Researcher: The target is a phosphopantetheine-binding protein from Streptomyces, possibly just one domain of it, and the binder is a 124-residue nanobody.

Target sequence: MINASPVNHEPEQGVVMSQASAESSALERLLEVISDTLEMEVKDGSVSFLGLGGDSLAAIIVAETLREEGLIVEIGDIFSDMPLERVATALQAP

Starting nanobody: QVQLVESGGGLVQAGGSLKVSCAASGRGVEKLYMAWFRQAPGKEREFVSGITPSGVAIYADSVKGRFTISRDNTKNTVSLQMDSLKPEDTAVYYCAAAVGRPSRLLHPYKIDYWGQGTQVTVSS

Co-folded model of the target and the binder:
């Protein structure tokens, strides 16, 4: 019986899938909502909302769209220079 | 099959106030994301204010602090109270509604239903 440890099965047969899949899905959803709101194609989570030219109105719209999908995020985390991949890690299920 | 009917437009002096209203009828109107857009002569239709089914209000910067959007879900009516009106607020005001998500309110081409519009004229 193999114990999943951080190093020797970090791509771990099954365990990594649930955590990584949830974080990857959250980032993909965040990027989709931002892309729709700003009317641009955003595929790169290393950029920030402010770096994309997003304003406070758009940030409120993004936050409300996510909340309606069950994902909670602070408007201040969106309306910032924080990389979107890091914003995605701050998304919370209610 | 949703229908939107605006009312309350008119002529008002600069600095004055006016209230426009939009009555929604049809199935599912209580779930609509609703907004006011306006279009001045020679300009594109622009977002003014929106409101979600749960009552979260959203404003364009140009009207924030002067305009108040409200929603009465028992009458399926959305109203826009416009205070401290300026000549640049002169436009046809359109009620708009979208289904699904709030981001659709920011883009005229993503709006599902439009009213006929009501004229608001602010004289100097």
């Amino acid at each position: 019986m193999i114990n999943a440890s951080p190093v020797n099965h970090e791509p771990e047969q099954g365990v990594v899938m649930s955590q990584a899949s949830a974080e990857s899905s959250a980032l993909e959803r965040l990027l989709e909502v931002i892309s729709d709101t700003l009317e641009m194609e955003v595929k790169d989570g290393s950029v920030s909302f402010l770096g994309l030219g997003g304003d406070s109105l758009a940030a409120i719209i993004v936050a409300e769209t996510l909340r309606e999908e069950g994902l909670i995020v602070e408007i201040g985390d969106i309306f910032s220079d924080m990389p979107l991949e890091r914003v995605a890690t701050a998304l919370q299920a209610p | 099959q949703v229908q939107l009917v605006e009312s309350g437009g008119g002529l008002v002096q600069a600095g004055g106030s006016l209230k426009v209203s939009c009555a929604a009828s049809g199935r599912g109107v209580e779930k609509l994301y609703m907004a006011w857009f306006r279009q001045a002569p020679g300009k594109e239709r622009e977002f003014v204010s929106g409101i979600t089914p749960s009552g979260v209000a959203i404003y364009a910067d140009s009207v924030k602090g002067r305009f108040t959007i409200s929603r009465d879900n028992t009458k399926n009516t959305v109203s826009l109270q416009m205070d401290s009106l300026k000549p640049e607020d002169t436009a046809v005001y359109y009620c708009a509604a979208a289904v699904g998500r709030p981001s659709r309110l920011l883009h005229p081409y993503k709006i599902d239903y439009w009213g006929q519009g009501t004229q608001v004229t602010v004289s100097s």

What does the site look like?

Modeller: It is mostly helical, with acidic E32, D36, E64, E68 and E69 near hydrophobic L57, I60 and I61, and E39 and D55 in loops. Numbering is sequential along each chain, not an antibody scheme. All structures and outcomes here are computed, with no affinity measured. Each step is compared with the reference, the best design so far.

Researcher: We begin with S103K in the binder's CDR3. The serine hydrogen-bonds to target D36 and rests against T37.

Modeller: The calculation strongly disfavors it, and no reliable binding pose emerges. Lysine could complement D36 in charge, but it is probably too long for this spot.

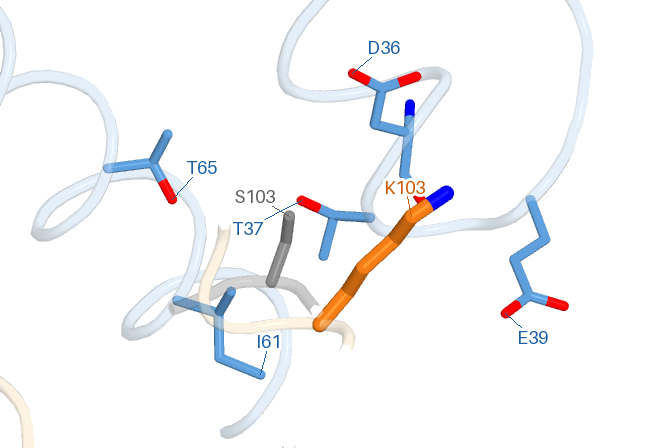
S103K near target D36, T37 and E39, with the old side chain gray, the new one orange and target residues blue. These views use one predicted model apiece and draw its polar contacts as dashes; the discussion ignores those that don't recur across predictions.

Researcher: What about H107T, also in CDR3? The histidine hydrogen-bonds to the backbone of target T37 and to E39, which it also lies against.

Modeller: It underperforms badly in silico, leaving the complex uncertain. Threonine may be too short to reach those partners.

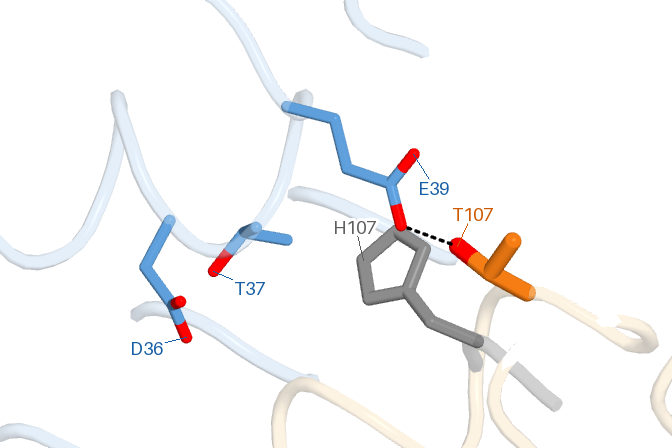
H107T beside target D36, T37 and E39.

Researcher: And H107N, replacing the same histidine next to target T37 and E39?

Modeller: The modelled interface deteriorates sharply, again without a trustworthy pose. Asparagine can mimic some of histidine's hydrogen bonding, but that does not seem to be enough here.

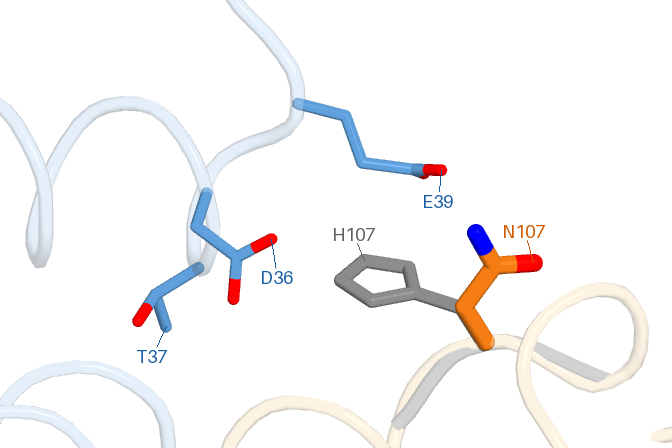
H107N laid onto the earlier design's pose, with target D36, T37 and E39.

Researcher: S103N puts an amide in place of the hydroxyl that bonds to target D36. How does it fare?

Modeller: It is plainly disfavored, and the binder's placement becomes doubtful. Asparagine stays polar, but its extra size may spoil a close approach to D36.

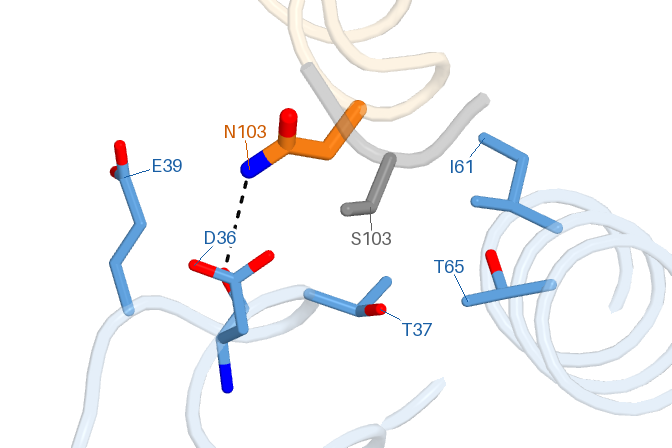
S103N with target D36, T37 and E39.

Researcher: Next is H107R, at the histidine that bonds to the target's T37 backbone and E39.

Modeller: It outperforms by a wide margin in silico and becomes the reference. Arginine gives up the backbone bond but lies against target E39 and forms a salt bridge with it. Binder K110 also pairs with E39, while Y109 stops packing there. Binder V56 now meets target E64, and binder R101 presses against D36. Reach combined with positive charge probably supplies what threonine and asparagine cannot.

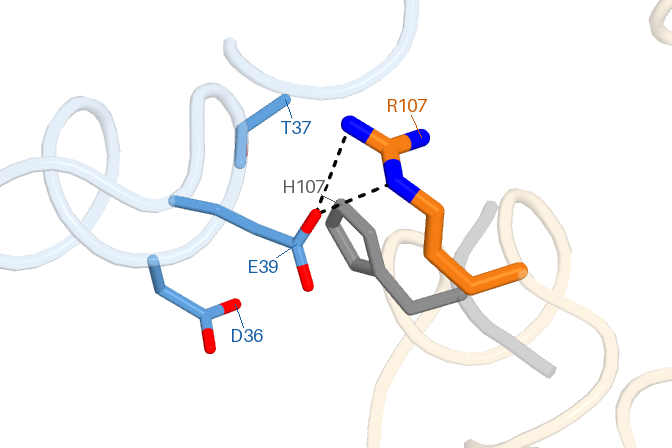
H107R among target D36, T37 and E39.

Researcher: With R107 in place, what does S103W do to the serine's contacts with target D36 and T37?

Modeller: The calculation heavily disfavors it and settles on no convincing arrangement. The bulky indole probably cannot fit where the hydroxyl sits.

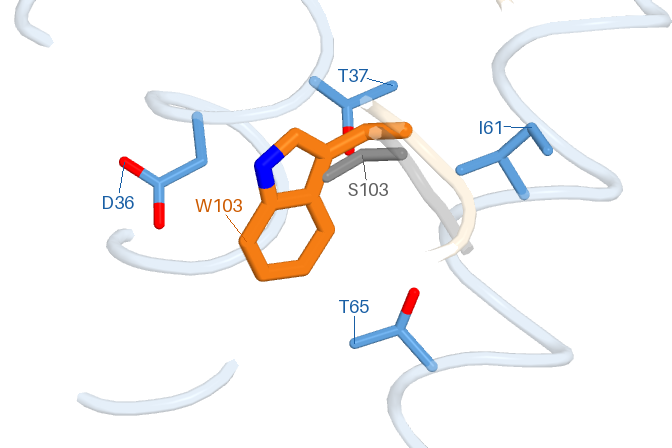
S103W near target D36, T37, I61 and T65.

Researcher: In CDR2, the binder's V56 touches target E64. What happens with V56P?

Modeller: The modelled interface deteriorates. Proline still touches E64, so the contacts do not explain the loss. Its constrained backbone might suit the loop less well.

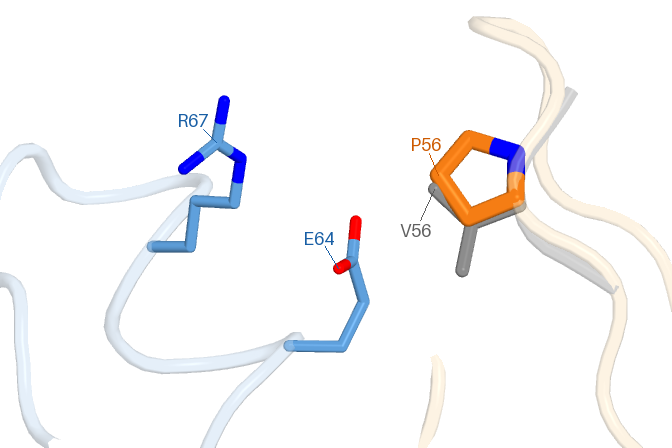
V56P beside target E64 and R67.

Researcher: Now S103K on the R107 background, again replacing the serine at target D36 and T37.

Modeller: It underperforms severely, with no dependable pose. Arginine at 107 does not rescue it, which suggests a local problem of fit.

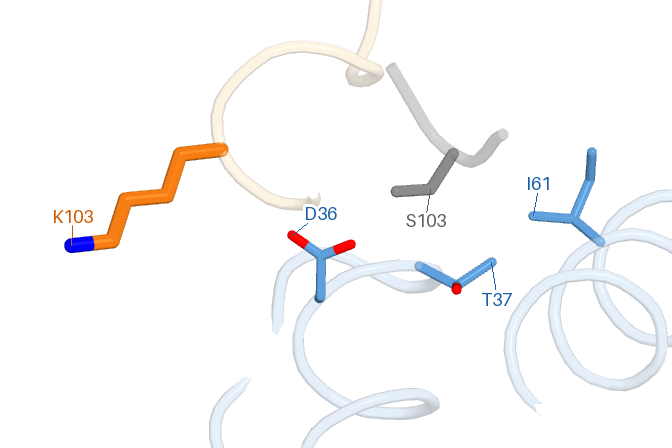
S103K laid onto the earlier design's pose, with target D36, T37 and I61.

Researcher: And S103F, putting a phenyl ring where that serine meets target D36 and T37?

Modeller: It is strongly disfavored, and the docking is unresolved. Phenylalanine adds bulk and has no side-chain donor for D36, and either could be responsible.

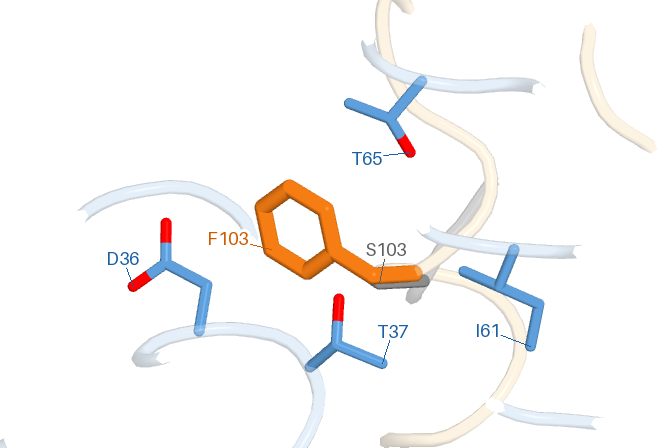
S103F near target D36, T37, I61 and T65.

Researcher: Y33K is in CDR1, where the tyrosine lies against target E68 and hydrogen-bonds to it.

Modeller: The modelled interface improves, making Y33K/H107R the reference. Lysine forms a salt bridge with E68. Binder R101 also gains salt bridges to target E32 and E69 and contact with T65, though it no longer packs against D36. Better charge matching is a likely reason, but the gain could come from either binder residue.

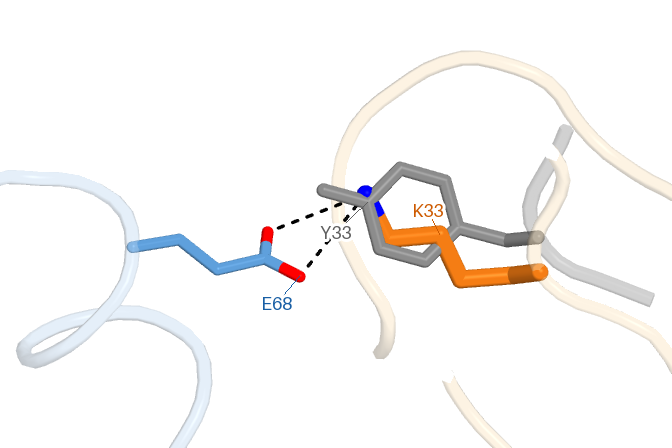
Y33K beside target E68.

Researcher: That R101, in CDR3, now pairs with target E32, D36 and E69 and touches T65. What about R101H?

Modeller: It underperforms greatly in silico, and no credible pose remains. Histidine is shorter and mostly neutral, so it probably cannot serve that cluster of carboxylates.

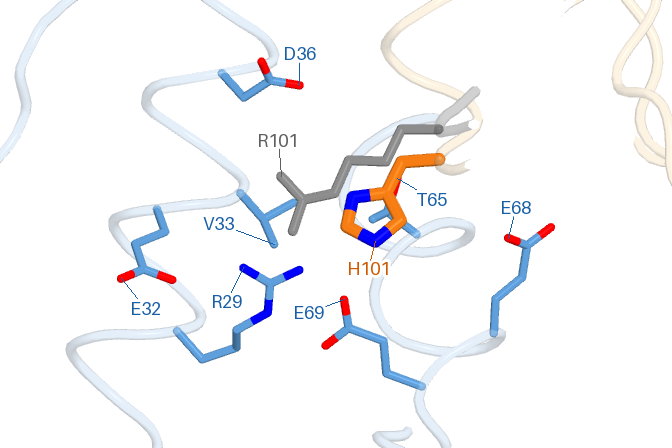
R101H with target E32, D36, T65 and E69.

Researcher: R101L sets a hydrophobic side chain among those same target acids. What is the result?

Modeller: The modelled interface deteriorates steeply. Leucine only grazes target D36 and T65, and the loss of arginine's salt bridges is the likely cause.

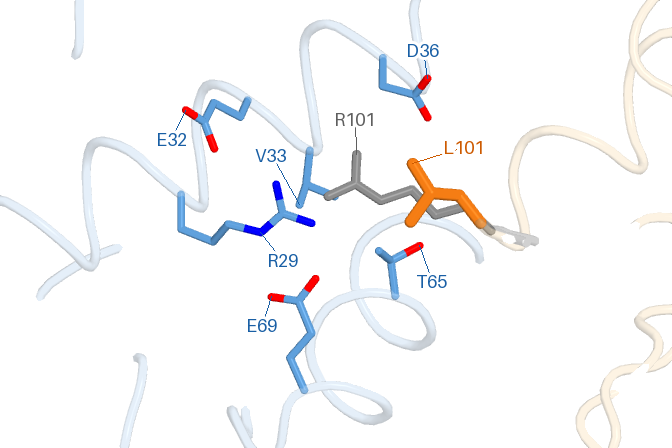
R101L among target E32, D36, T65 and E69.

Researcher: And R101I, with a beta-branched side chain replacing the arginine that links those acids?

Modeller: The calculation disfavors it by a large margin and cannot place the binder with confidence. Isoleucine also lacks charge and reach, so its different shape apparently solves nothing.

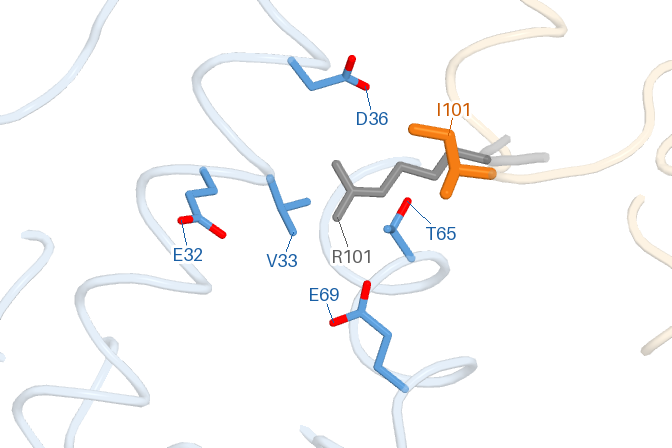
R101I near target E32, D36, T65 and E69.

Researcher: Next door, the binder's P102 sits against target I61, E64, T65 and E68. How does P102L do?

Modeller: It is favored by the calculation, so Y33K/P102L/H107R is now the reference. Leucine keeps I61 and E64 but leaves T65 and E68. Binder R107 gains a hydrogen bond to the backbone of target D36, while binder L106 loses touch with target L57. Leucine may fit I61 better, or removing proline may let CDR3 settle differently. The contacts alone cannot decide between these.

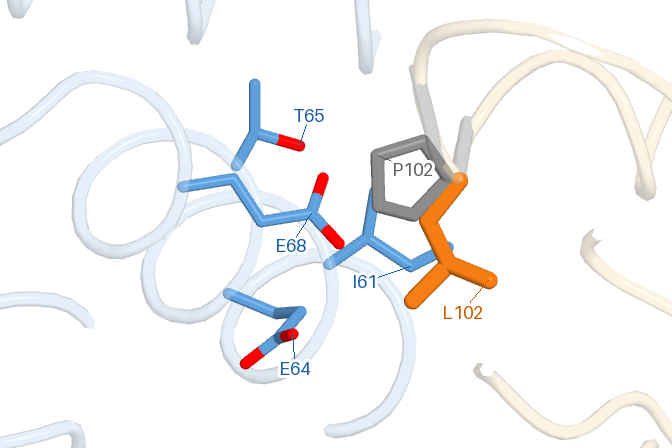
P102L with target I61, E64, T65 and E68.

Researcher: S103T keeps a hydroxyl and adds a methyl group. The serine's contact at this point is its hydrogen bond to target D36.

Modeller: It clearly underperforms in silico. Threonine touches target T37 but loses the D36 bond. Even one methyl group seems to misalign the hydroxyl, consistent with every larger residue tried here doing worse than serine.

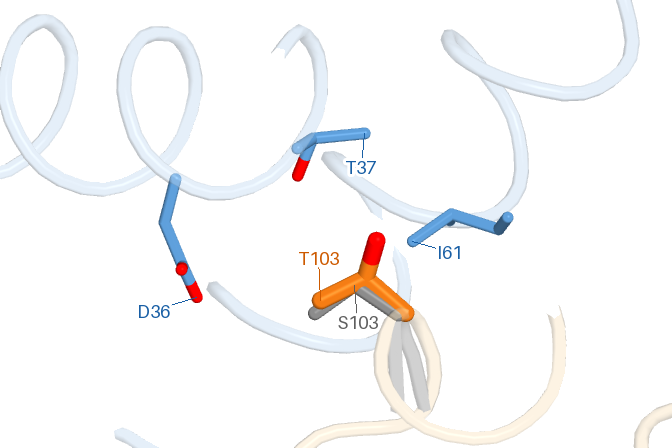
S103T beside target D36, T37 and I61.

Researcher: In CDR2, the binder's I58 covers target L57, I60 and I61. What does I58L change?

Modeller: The modelled interface is essentially unchanged, and the reference keeps isoleucine. Leucine covers the same residues, so this hydrophobic patch appears to accept either branching pattern.

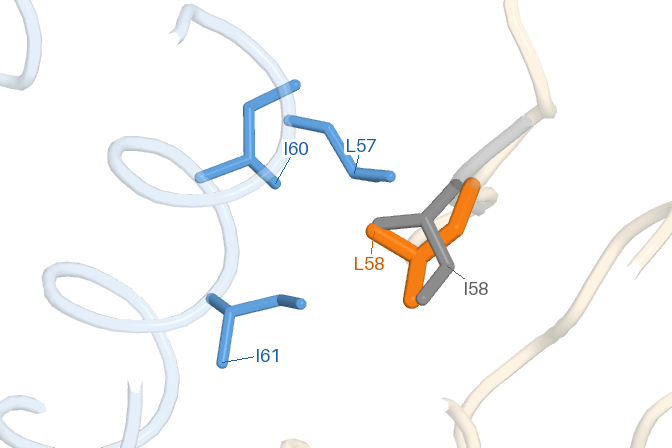
I58L against target L57, I60 and I61.

Researcher: L106W enlarges a CDR3 leucine that rests on target I61. How does that go?

Modeller: The calculation strongly disfavors it. Tryptophan spreads over target T37, L57, A58 and I61. Binder F47 picks up target L57, binder Y109 packs against E39, and binder K110 bonds to the D36 backbone. However, binder I58 loses L57, and binder R101 and R107 both lose their bonds to D36. The large ring probably shifts the interface, disturbing interactions worth more than the added packing.

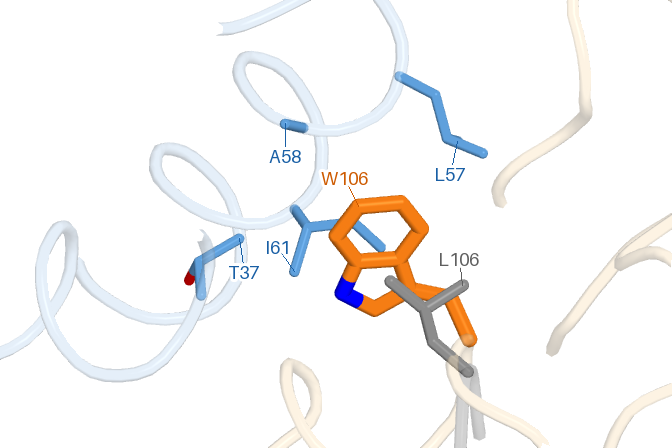
L106W with target T37, L57, A58 and I61.

Researcher: R101N offers a polar amide in place of the arginine paired with target E32, D36 and E69. What follows?

Modeller: It underperforms by a long way. Asparagine makes only faint contact with target D36 and T65. Together with histidine, leucine and isoleucine, this suggests the position needs length, positive charge or both, and that polarity alone is insufficient.

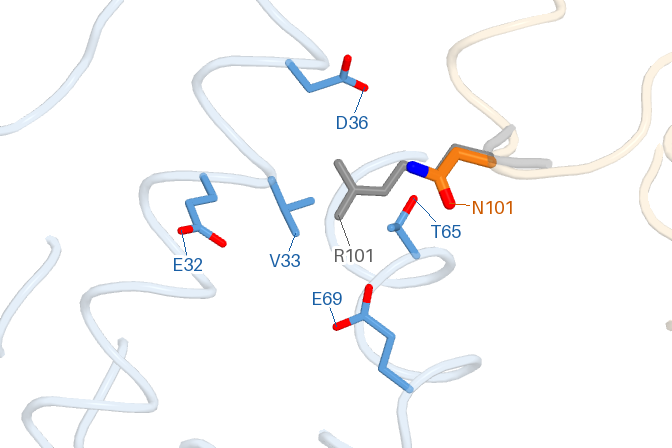
R101N near target E32, D36, T65 and E69.

Researcher: What about Y109S in CDR3, where the tyrosine hydrogen-bonds to target E39?

Modeller: The calculation rates it about level with the reference, which keeps tyrosine. Serine makes no lasting contact with the target. The tyrosine's bond seems dispensable, perhaps because binder R107 already engages E39.

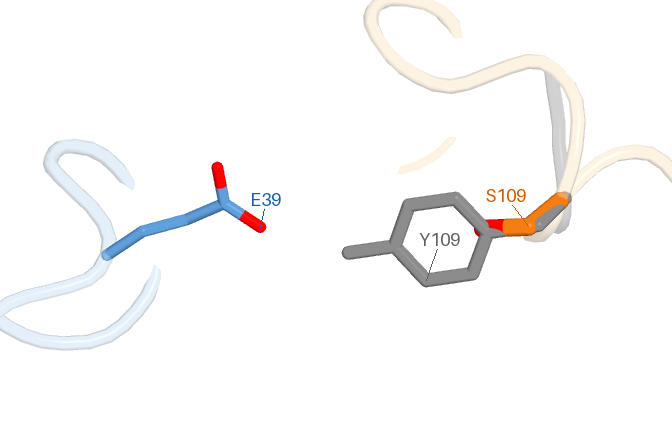
Y109S beside target E39.

Researcher: Which design comes out best overall?

Modeller: Y33K/P102L/H107R, which far outperforms the starting nanobody in silico and has a confidently predicted interface.

Final sequence: QVQLVESGGGLVQAGGSLKVSCAASGRGVEKLKMAWFRQAPGKEREFVSGITPSGVAIYADSVKGRFTISRDNTKNTVSLQMDSLKPEDTAVYYCAAAVGRLSRLLRPYKIDYWGQGTQVTVSS

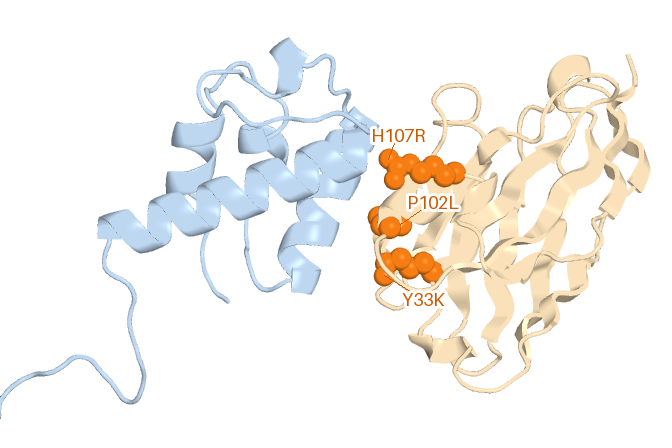
The whole final complex, with the target pale blue, the binder pale orange and the side chains that differ from the start as orange spheres.

Researcher: So what does this target want from a binder?

Modeller: The predictions favor long, positively charged side chains facing its acids: binder R101 at E32, D36 and E69, binder R107 at E39 and the nearby backbone, and binder K33 at E68. They also favor a small serine at binder position 103, hydrogen-bonded to target D36.

For the hydrophobic patch around target I61, they favor medium aliphatic residues: leucine at binder positions 102 and 106, and isoleucine or leucine at 58. Binder Y109 appears replaceable. Binder D61 lies close to the like-charged target D55, but no step tests whether that matters.

On the binder, the calculation argues against shorter, neutral residues at 101 or 107, anything larger than serine at 103, proline at 56 and tryptophan at 106. Added positive charge or contact area seems to help only where the side chain fits.